The starting design was a minibinder of 71 residues, modelled against a DUF2489 domain-containing protein from Rhodanobacteraceae; the target sequence used may be a single domain of that protein. No binding was measured in this work: the structures and the effects of every mutation are model predictions.

Target sequence: MGSTENLENQSLLIEALEAFLGSRIGVVEATRLICSACFALRQDNNPLFTPFIGINSETHIFSVGPARELWAHEALVRYDQERAFQEQNFNAFATRSAIALLAWARAQEF
Starting design: SDVKDKIKQLRNFLEQAEEEGVKPDKDLRELIEKLDRAEADDSVSDEDLLELASEVFSKAFKMWVQAENSR

Predicted structure:
Amino acid sequence: MGSTENLENQSLLIEALEAFLGSRIGVVEATRLICSACFALRQDNNPLFTPFIGINSETHIFSVGPARELWAHEALVRYDQERAFQEQNFNAFATRSAIALLAWARAQEF
Amino acid sequence: SDVKDKIKQLRNFLEQAEEEGVKPDKDLRELIEKLDRAEADDSVSDEDLLELASEVFSKAFKMWVQAENSR
């Protein structure tokens, strides 16, 4: 993994954290981006990422790809309501975790 | 090896939660004791060990999230 790729992934991680803390994206979208950066930066053993690994596991939803477009409107409404509930449930925990992770991410030299 | 690394990460997570005031309840303590015994038992497969570690993590994680929401 080259240093250019590390710098790009570091920037993506910082951008995701800043967007989440600035309320531009929700906790689920932020979690997906943070976990992707964790893998790309080979930070599997870094405990600062563990809260997001946990949120990702608890919010994992089947990717139905093209089949999602076939769901009835009522099913999609229920699905969006569950997502909103989960985002509210994790928001305080994710916020504290993101502050710590962002401070670490800004200090790194990969 | 990989299983041992994951259990070490779990134990670090449990310590961090406790430092933040999240004390294990009786059920979580029993799960942790079960994990300790399973880790020492050479007959327990890596798959079973990871499943138990996942149960411990899920319980601890939910307790910490709930504690944070109750502030």

The starting design lay across two helical stretches of the target and a short loop, using its first and third helices. Helix 3 supplied most of the contact. Phe61 sat against the target's Pro51, Gly54, Ile55, Glu58, Phe90 and Phe93, flanked by Phe57, Trp64 and Val65. Near the end of that helix, Glu68 formed a salt bridge with the target's Arg96, and Asn69 hydrogen-bonded to Asn89. On helix 1, Gln9 hydrogen-bonded to the target's loop at Asp44 and Asn45, Phe13 rested on Thr50, and Glu20 formed a second salt bridge with Arg96.

The first variant carried Glu20Gln, on helix 1. In the parent, which was then the starting design, Glu20 paired its negative charge with the target's Arg96. With Gln20 in place, the predicted interaction with the target was preserved at about the parent's level, and the parent was retained. Gln20 hydrogen-bonded to Arg96, while Phe61 lost its contact with the target's Pro51. An uncharged polar side chain probably sufficed here because it could still engage the arginine.

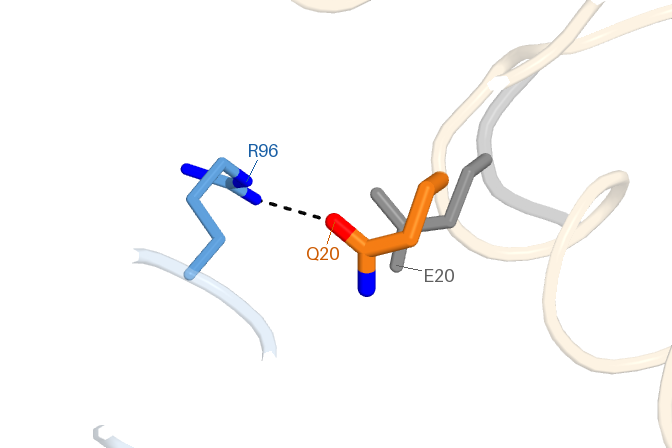
Glu20Gln beside the target's Arg96, with the old side chain in gray, the new one in orange and the target residue in blue. Here and below, any dashes link polar atoms that lie close in one sampled model; the text follows the consensus of the predictions, so the two can differ.

Val65Ile was made on helix 3, where Val65 packed against the target's Asn89, Phe90 and Phe93. For this variant, binding was expected to be far weaker than the parent's, and the mutation was dropped. The model gave no reliable placement for Ile65, so its contacts cannot be described. The larger side chain may have been too bulky for a closely packed spot.

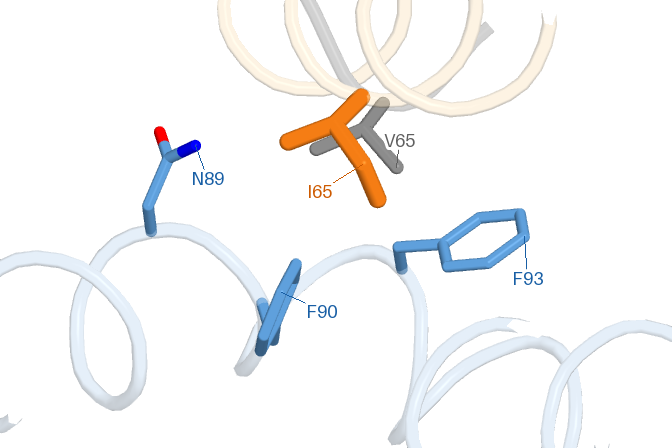
Val65Ile, with the target's Asn89, Phe90 and Phe93.

Phe61Arg replaced the aromatic residue at the center of the helix 3 contact, which touched the target's Pro51, Gly54, Ile55, Glu58, Phe90 and Phe93. Computed scoring placed the variant far below the parent, which was kept. Arg61 had no trustworthy pose. A likely reason is that a charged side chain was poorly suited to such largely nonpolar surroundings.

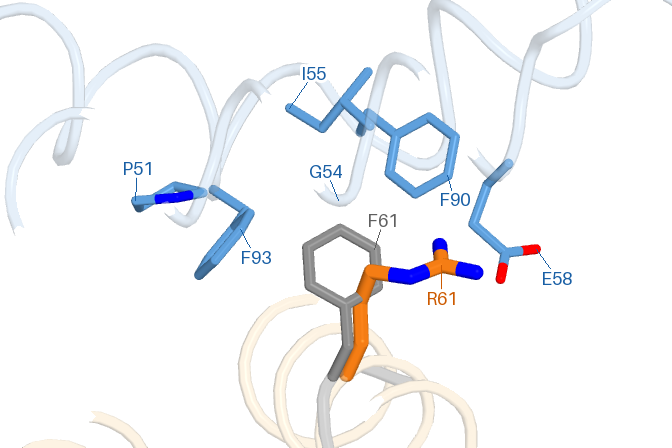
Phe61Arg laid onto the earlier design's pose, with the target's Pro51, Gly54, Ile55, Glu58, Phe90 and Phe93.

The next variant combined Phe13His on helix 1 with Phe61Tyr on helix 3. Phe13 had rested on the target's Thr50, and Phe61 had filled the same broad contact as before. The predicted verdict on binding was much worse, and neither mutation was carried forward. Neither new side chain was placed with confidence. Both changes added polarity where a phenylalanine had packed, but the pair does not show which one did the damage.

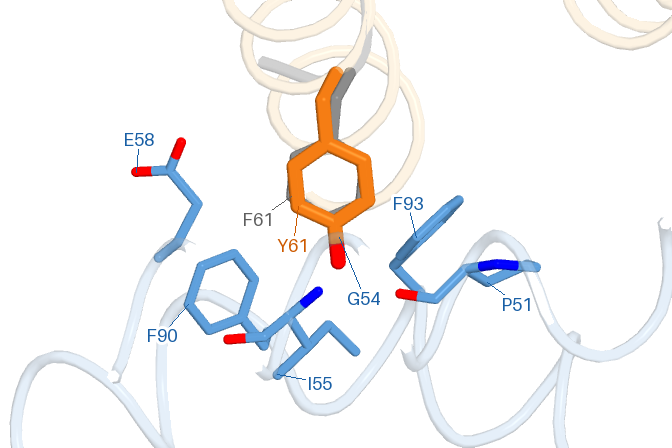
Phe61Tyr laid onto the earlier design's pose, with the target's Pro51, Gly54, Ile55, Glu58, Phe90 and Phe93.

Glu68Leu changed a helix 3 residue that packed on the target's Ala92, Phe93 and Arg96 and formed a salt bridge with Arg96. Once it was made, the interaction with the target was predicted to be undermined, and the parent stood. Leucine cannot form that salt bridge, but its position was not modelled reliably, so the contacts leave the cause open.

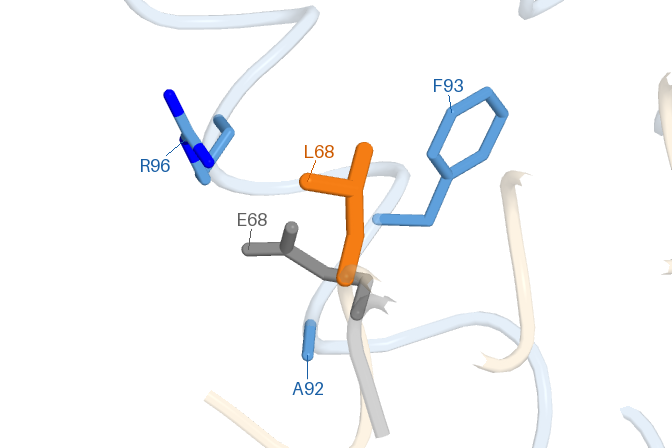
Glu68Leu laid onto the earlier design's pose, with the target's Ala92, Phe93 and Arg96.

Gln9Glu altered helix 1 where Gln9 hydrogen-bonded to the backbone of the target's Asp44 and to Asn45, also packing on Asn45. Binding was expected to be weaker than the parent's, so Gln9 was restored. The model did not settle on a pose for Glu9. The added negative charge probably sat poorly near the acidic Asp44.

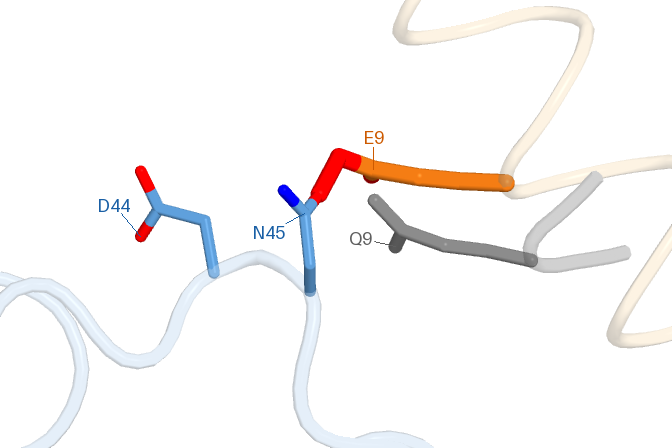
Gln9Glu, with the target's Asp44 and Asn45.

Phe13Val was tested alone on helix 1, where Phe13 packed on the target's Thr50. Predicted scoring placed this variant far above the parent, and it became the new parent. Val13 itself made only slight contact with Thr50. Elsewhere, Lys8 now packed on Asn45 and Gln9 on Ile53, although Gln9 lost its hydrogen bond to Asn45, Glu20 its salt bridge with Arg96, and Val65 its contact with Asn89. Asp5 also came near the like-charged Asp44. The smaller side chain may have let helix 1 settle differently, but these contacts do not fully explain so large a gain.

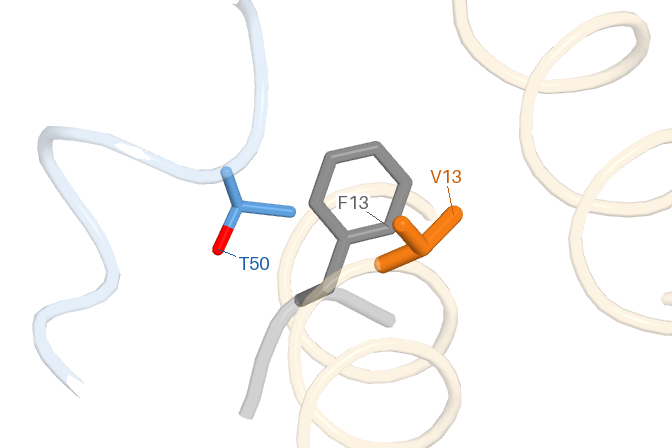
Phe13Val, with the target's Thr50.

Phe57Leu was made on helix 3 of this new parent, in which Phe57 packed on the target's Gly54. The modelled verdict on binding was worse, and the mutation was not kept. Leu57 held no steady contact with the target. Lys8 gained a hydrogen bond to Asn45, and Asp5 moved away from Asp44, but these changes did not compensate. The lost contact with Gly54 is the likeliest cost.

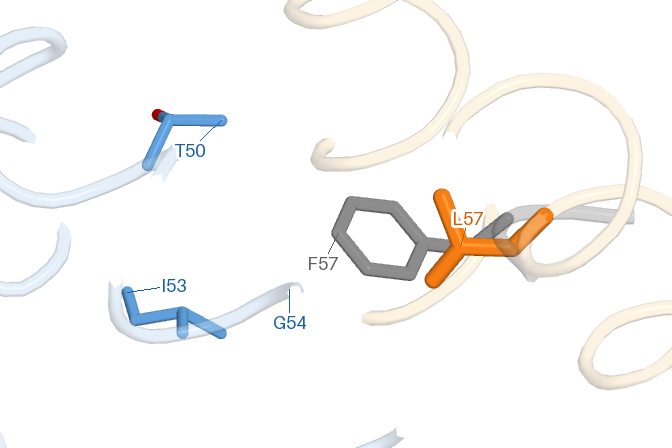
Phe57Leu, with the target's Thr50, Ile53 and Gly54.

Lys62His affected a helix 3 residue that packed on the target's Glu58 and formed a salt bridge with it. The interaction was predicted to be undermined by the change, and Lys62 was retained. His62 still packed on Glu58 and hydrogen-bonded to it, but the salt bridge was gone. Histidine is usually less positively charged than lysine, which probably made it a poorer partner for the glutamate.

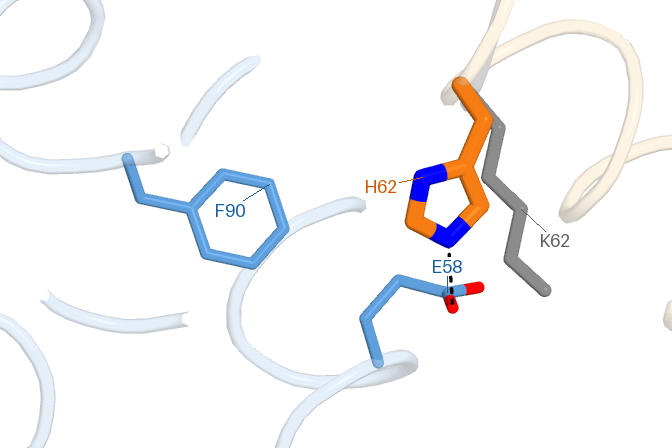
Lys62His, with the target's Glu58 and Phe90.

Glu68Lys reversed the charge of a residue that, in the parent, packed on the target's Phe93 and formed a salt bridge with Arg96. For this variant, binding was expected to be far weaker than the parent's, and it was set aside. Lys68 still packed on Phe93, but the salt bridge was lost. Placing one positive charge near another offers a plausible reason.

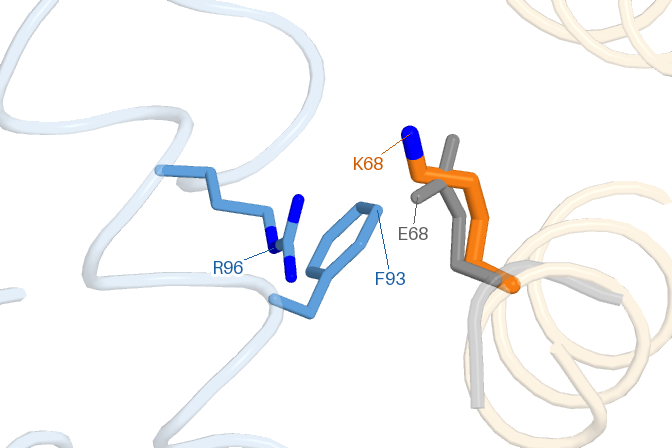
Glu68Lys, with the target's Phe93 and Arg96.

Another variant joined Phe57Leu to Glu68Met. As before, Phe57 had packed on the target's Gly54, while Glu68 packed on Phe93 and paired with Arg96. Scoring placed the double variant level with the parent by prediction, and the parent was unchanged. Leu57 again lacked steady contact, and Met68 kept only the packing on Phe93. Gln16 gained contacts with Pro47 and Thr50, and Lys8 exchanged its packing on Asn45 for a hydrogen bond. Since Phe57Leu alone had been predicted to be worse, Met68 appeared to offset that loss, perhaps through its nonpolar fit against Phe93.

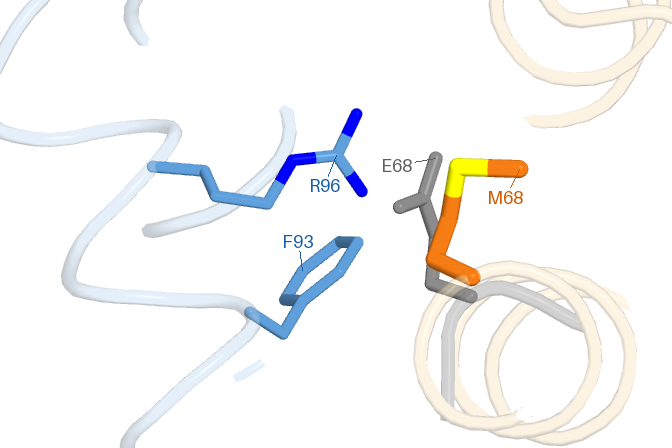
Glu68Met, with the target's Phe93 and Arg96.

Phe57His placed a smaller, more polar aromatic ring at the position that packed on the target's Gly54. The predicted verdict on binding was improved, and the variant became the parent. His57 lightly touched Gly54 and Ser57. Lys6 gained a hydrogen bond to the target's Ser57, Lys8 gained one to Asn45, and Trp64 packed on Thr50, while Asp5 no longer sat near Asp44. Histidine's polarity probably suited the neighborhood of Ser57 better than phenylalanine did.

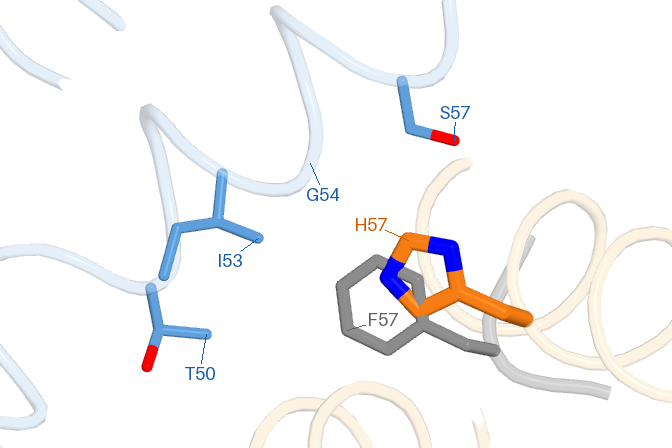
Phe57His, with the target's Thr50, Ile53, Gly54 and Ser57.

Lys6Tyr changed the helix 1 residue that hydrogen-bonded to the target's Ser57. With it in place, the interaction with the target was predicted to be severely undermined, and Lys6 was kept. Tyr6 only grazed Ser57, without a hydrogen bond, and Lys8 stopped packing on Asn45. Loss of the polar contact with Ser57 probably contributed.

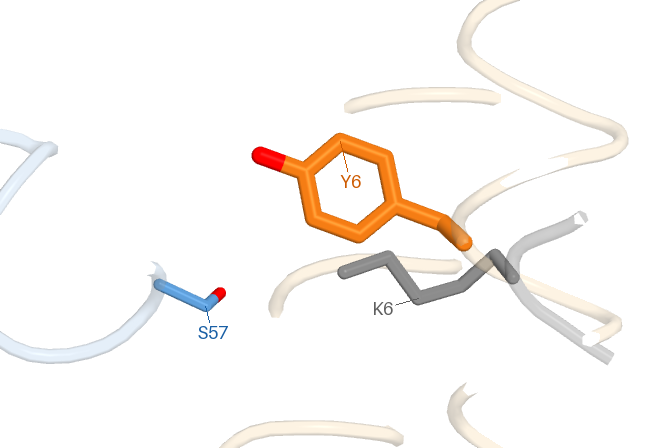
Lys6Tyr, with the target's Ser57.

Asn12Leu and Lys62Gly were then made together. Asn12, on helix 1, lay at the edge of the target's Asp44 and Thr50; Lys62 held its salt bridge with Glu58. Binding was expected to be far weaker than the parent's, and both mutations were discarded. Leu12 touched Asp44, Asn45 and Thr50 only lightly, and Gly62 had no steady contact. Lys8 lost its contacts with Asn45, and Phe61 its contact with Pro51. His57 packed on Gly54 and Ser57 and hydrogen-bonded to Glu58, without rescuing the variant. Loss of the charge at position 62 is a likely factor, but the effect of Leu12 was not isolated.

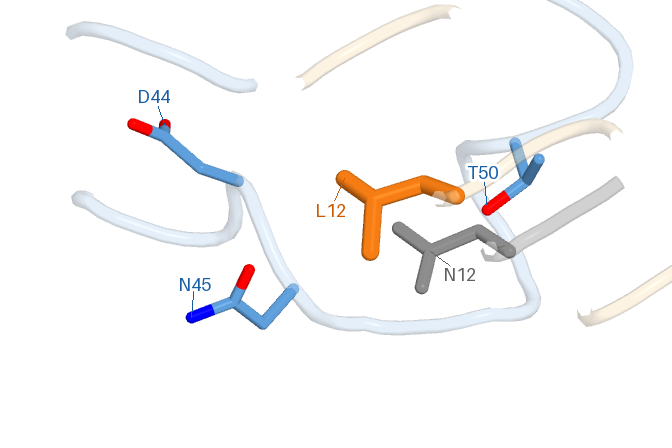
Asn12Leu, with the target's Asp44, Asn45 and Thr50.

Phe61Trp and Glu68Ala were also paired. Phe61 still filled its broad contact with the target's Pro51, Gly54, Ile55, Glu58, Phe90 and Phe93, while Glu68 packed on Phe93, formed a salt bridge with Arg96 and hydrogen-bonded to it through its backbone. Computed scoring placed the variant far below the parent, which remained in use. Neither new residue was confidently posed. Tryptophan's bulk and alanine's lost charge are both possible causes, and the pair cannot separate them.

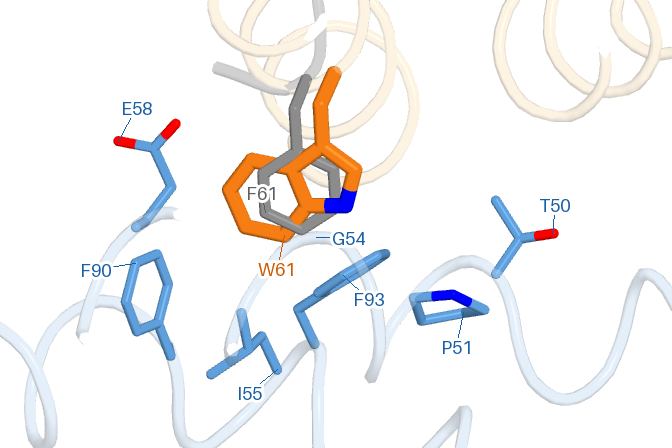
Phe61Trp, with the target's Thr50, Pro51, Gly54, Ile55, Glu58, Phe90 and Phe93.

Glu68Met and Asn69Asp changed neighboring residues near the end of helix 3. Glu68 had the same contacts as in the preceding comparison, and Asn69 hydrogen-bonded to the backbone of the target's Asn89. The predicted verdict on binding was improved, and both mutations were adopted. Met68 kept its packing on Phe93, while Asp69 formed a salt bridge with Arg96 in place of the one Glu68 had made. Lys8 lost its packing on Asn45. The pair probably worked by combining a nonpolar contact with a nearby negative charge, though neither mutation was tested alone on this parent.

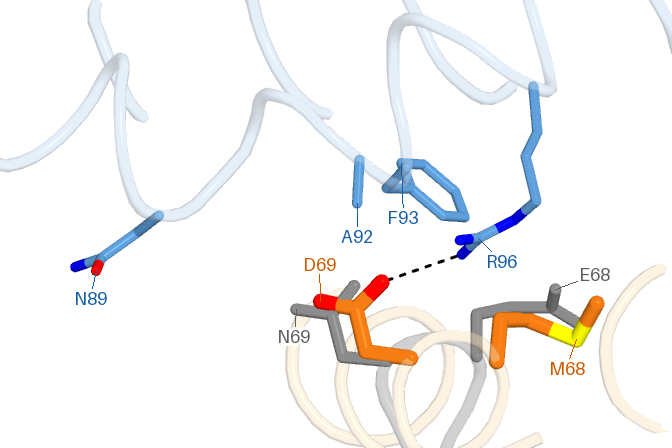
Asn69Asp and Glu68Met, with the target's Asn89, Ala92, Phe93 and Arg96.

This last variant was the overall best, predicted to bind far better than the starting design. It carried Phe13Val, Phe57His, Glu68Met and Asn69Asp.

Final design: SDVKDKIKQLRNVLEQAEEEGVKPDKDLRELIEKLDRAEADDSVSDEDLLELASEVHSKAFKMWVQAMDSR

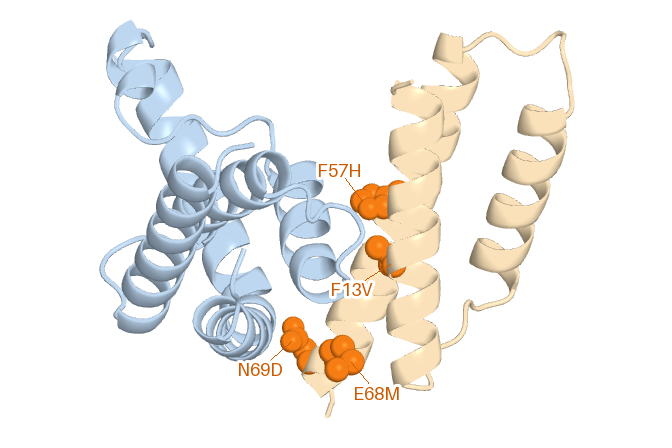
The whole final complex, with the target in pale blue, the binder in pale orange and the side chains that differ from the start as orange spheres.

Taken together, the predictions favor a binder whose third helix presents a nonpolar core to this target. Phe61 belongs at its center, against Pro51, Gly54, Ile55, Glu58, Phe90 and Phe93: arginine was predicted to be much worse there, and tyrosine and tryptophan fell too, though only alongside other mutations. Val65 should stay compact, since even isoleucine was disfavored. Trp64 also packs in this region but was never varied.

Around that core, charge should match the target. Lys62 suits Glu58, and Asp69 can serve Arg96 while Met68 rests on Phe93, although the benefit of that pair was not divided between its members. Lysine at position 68 is best avoided beside Arg96. At position 57, histidine was favored over phenylalanine, and leucine was not.

On helix 1, Lys6 should remain available to Ser57, and an uncharged Gln9 is preferred to glutamate near Asp44. Lys8 also reaches Asp44 and Asn45 in the final model, but was not tested. Position 13 favors the small valine over phenylalanine, for reasons the contacts only partly reveal. At position 20, a charge seems unnecessary, as glutamine was predicted to do about as well as glutamate.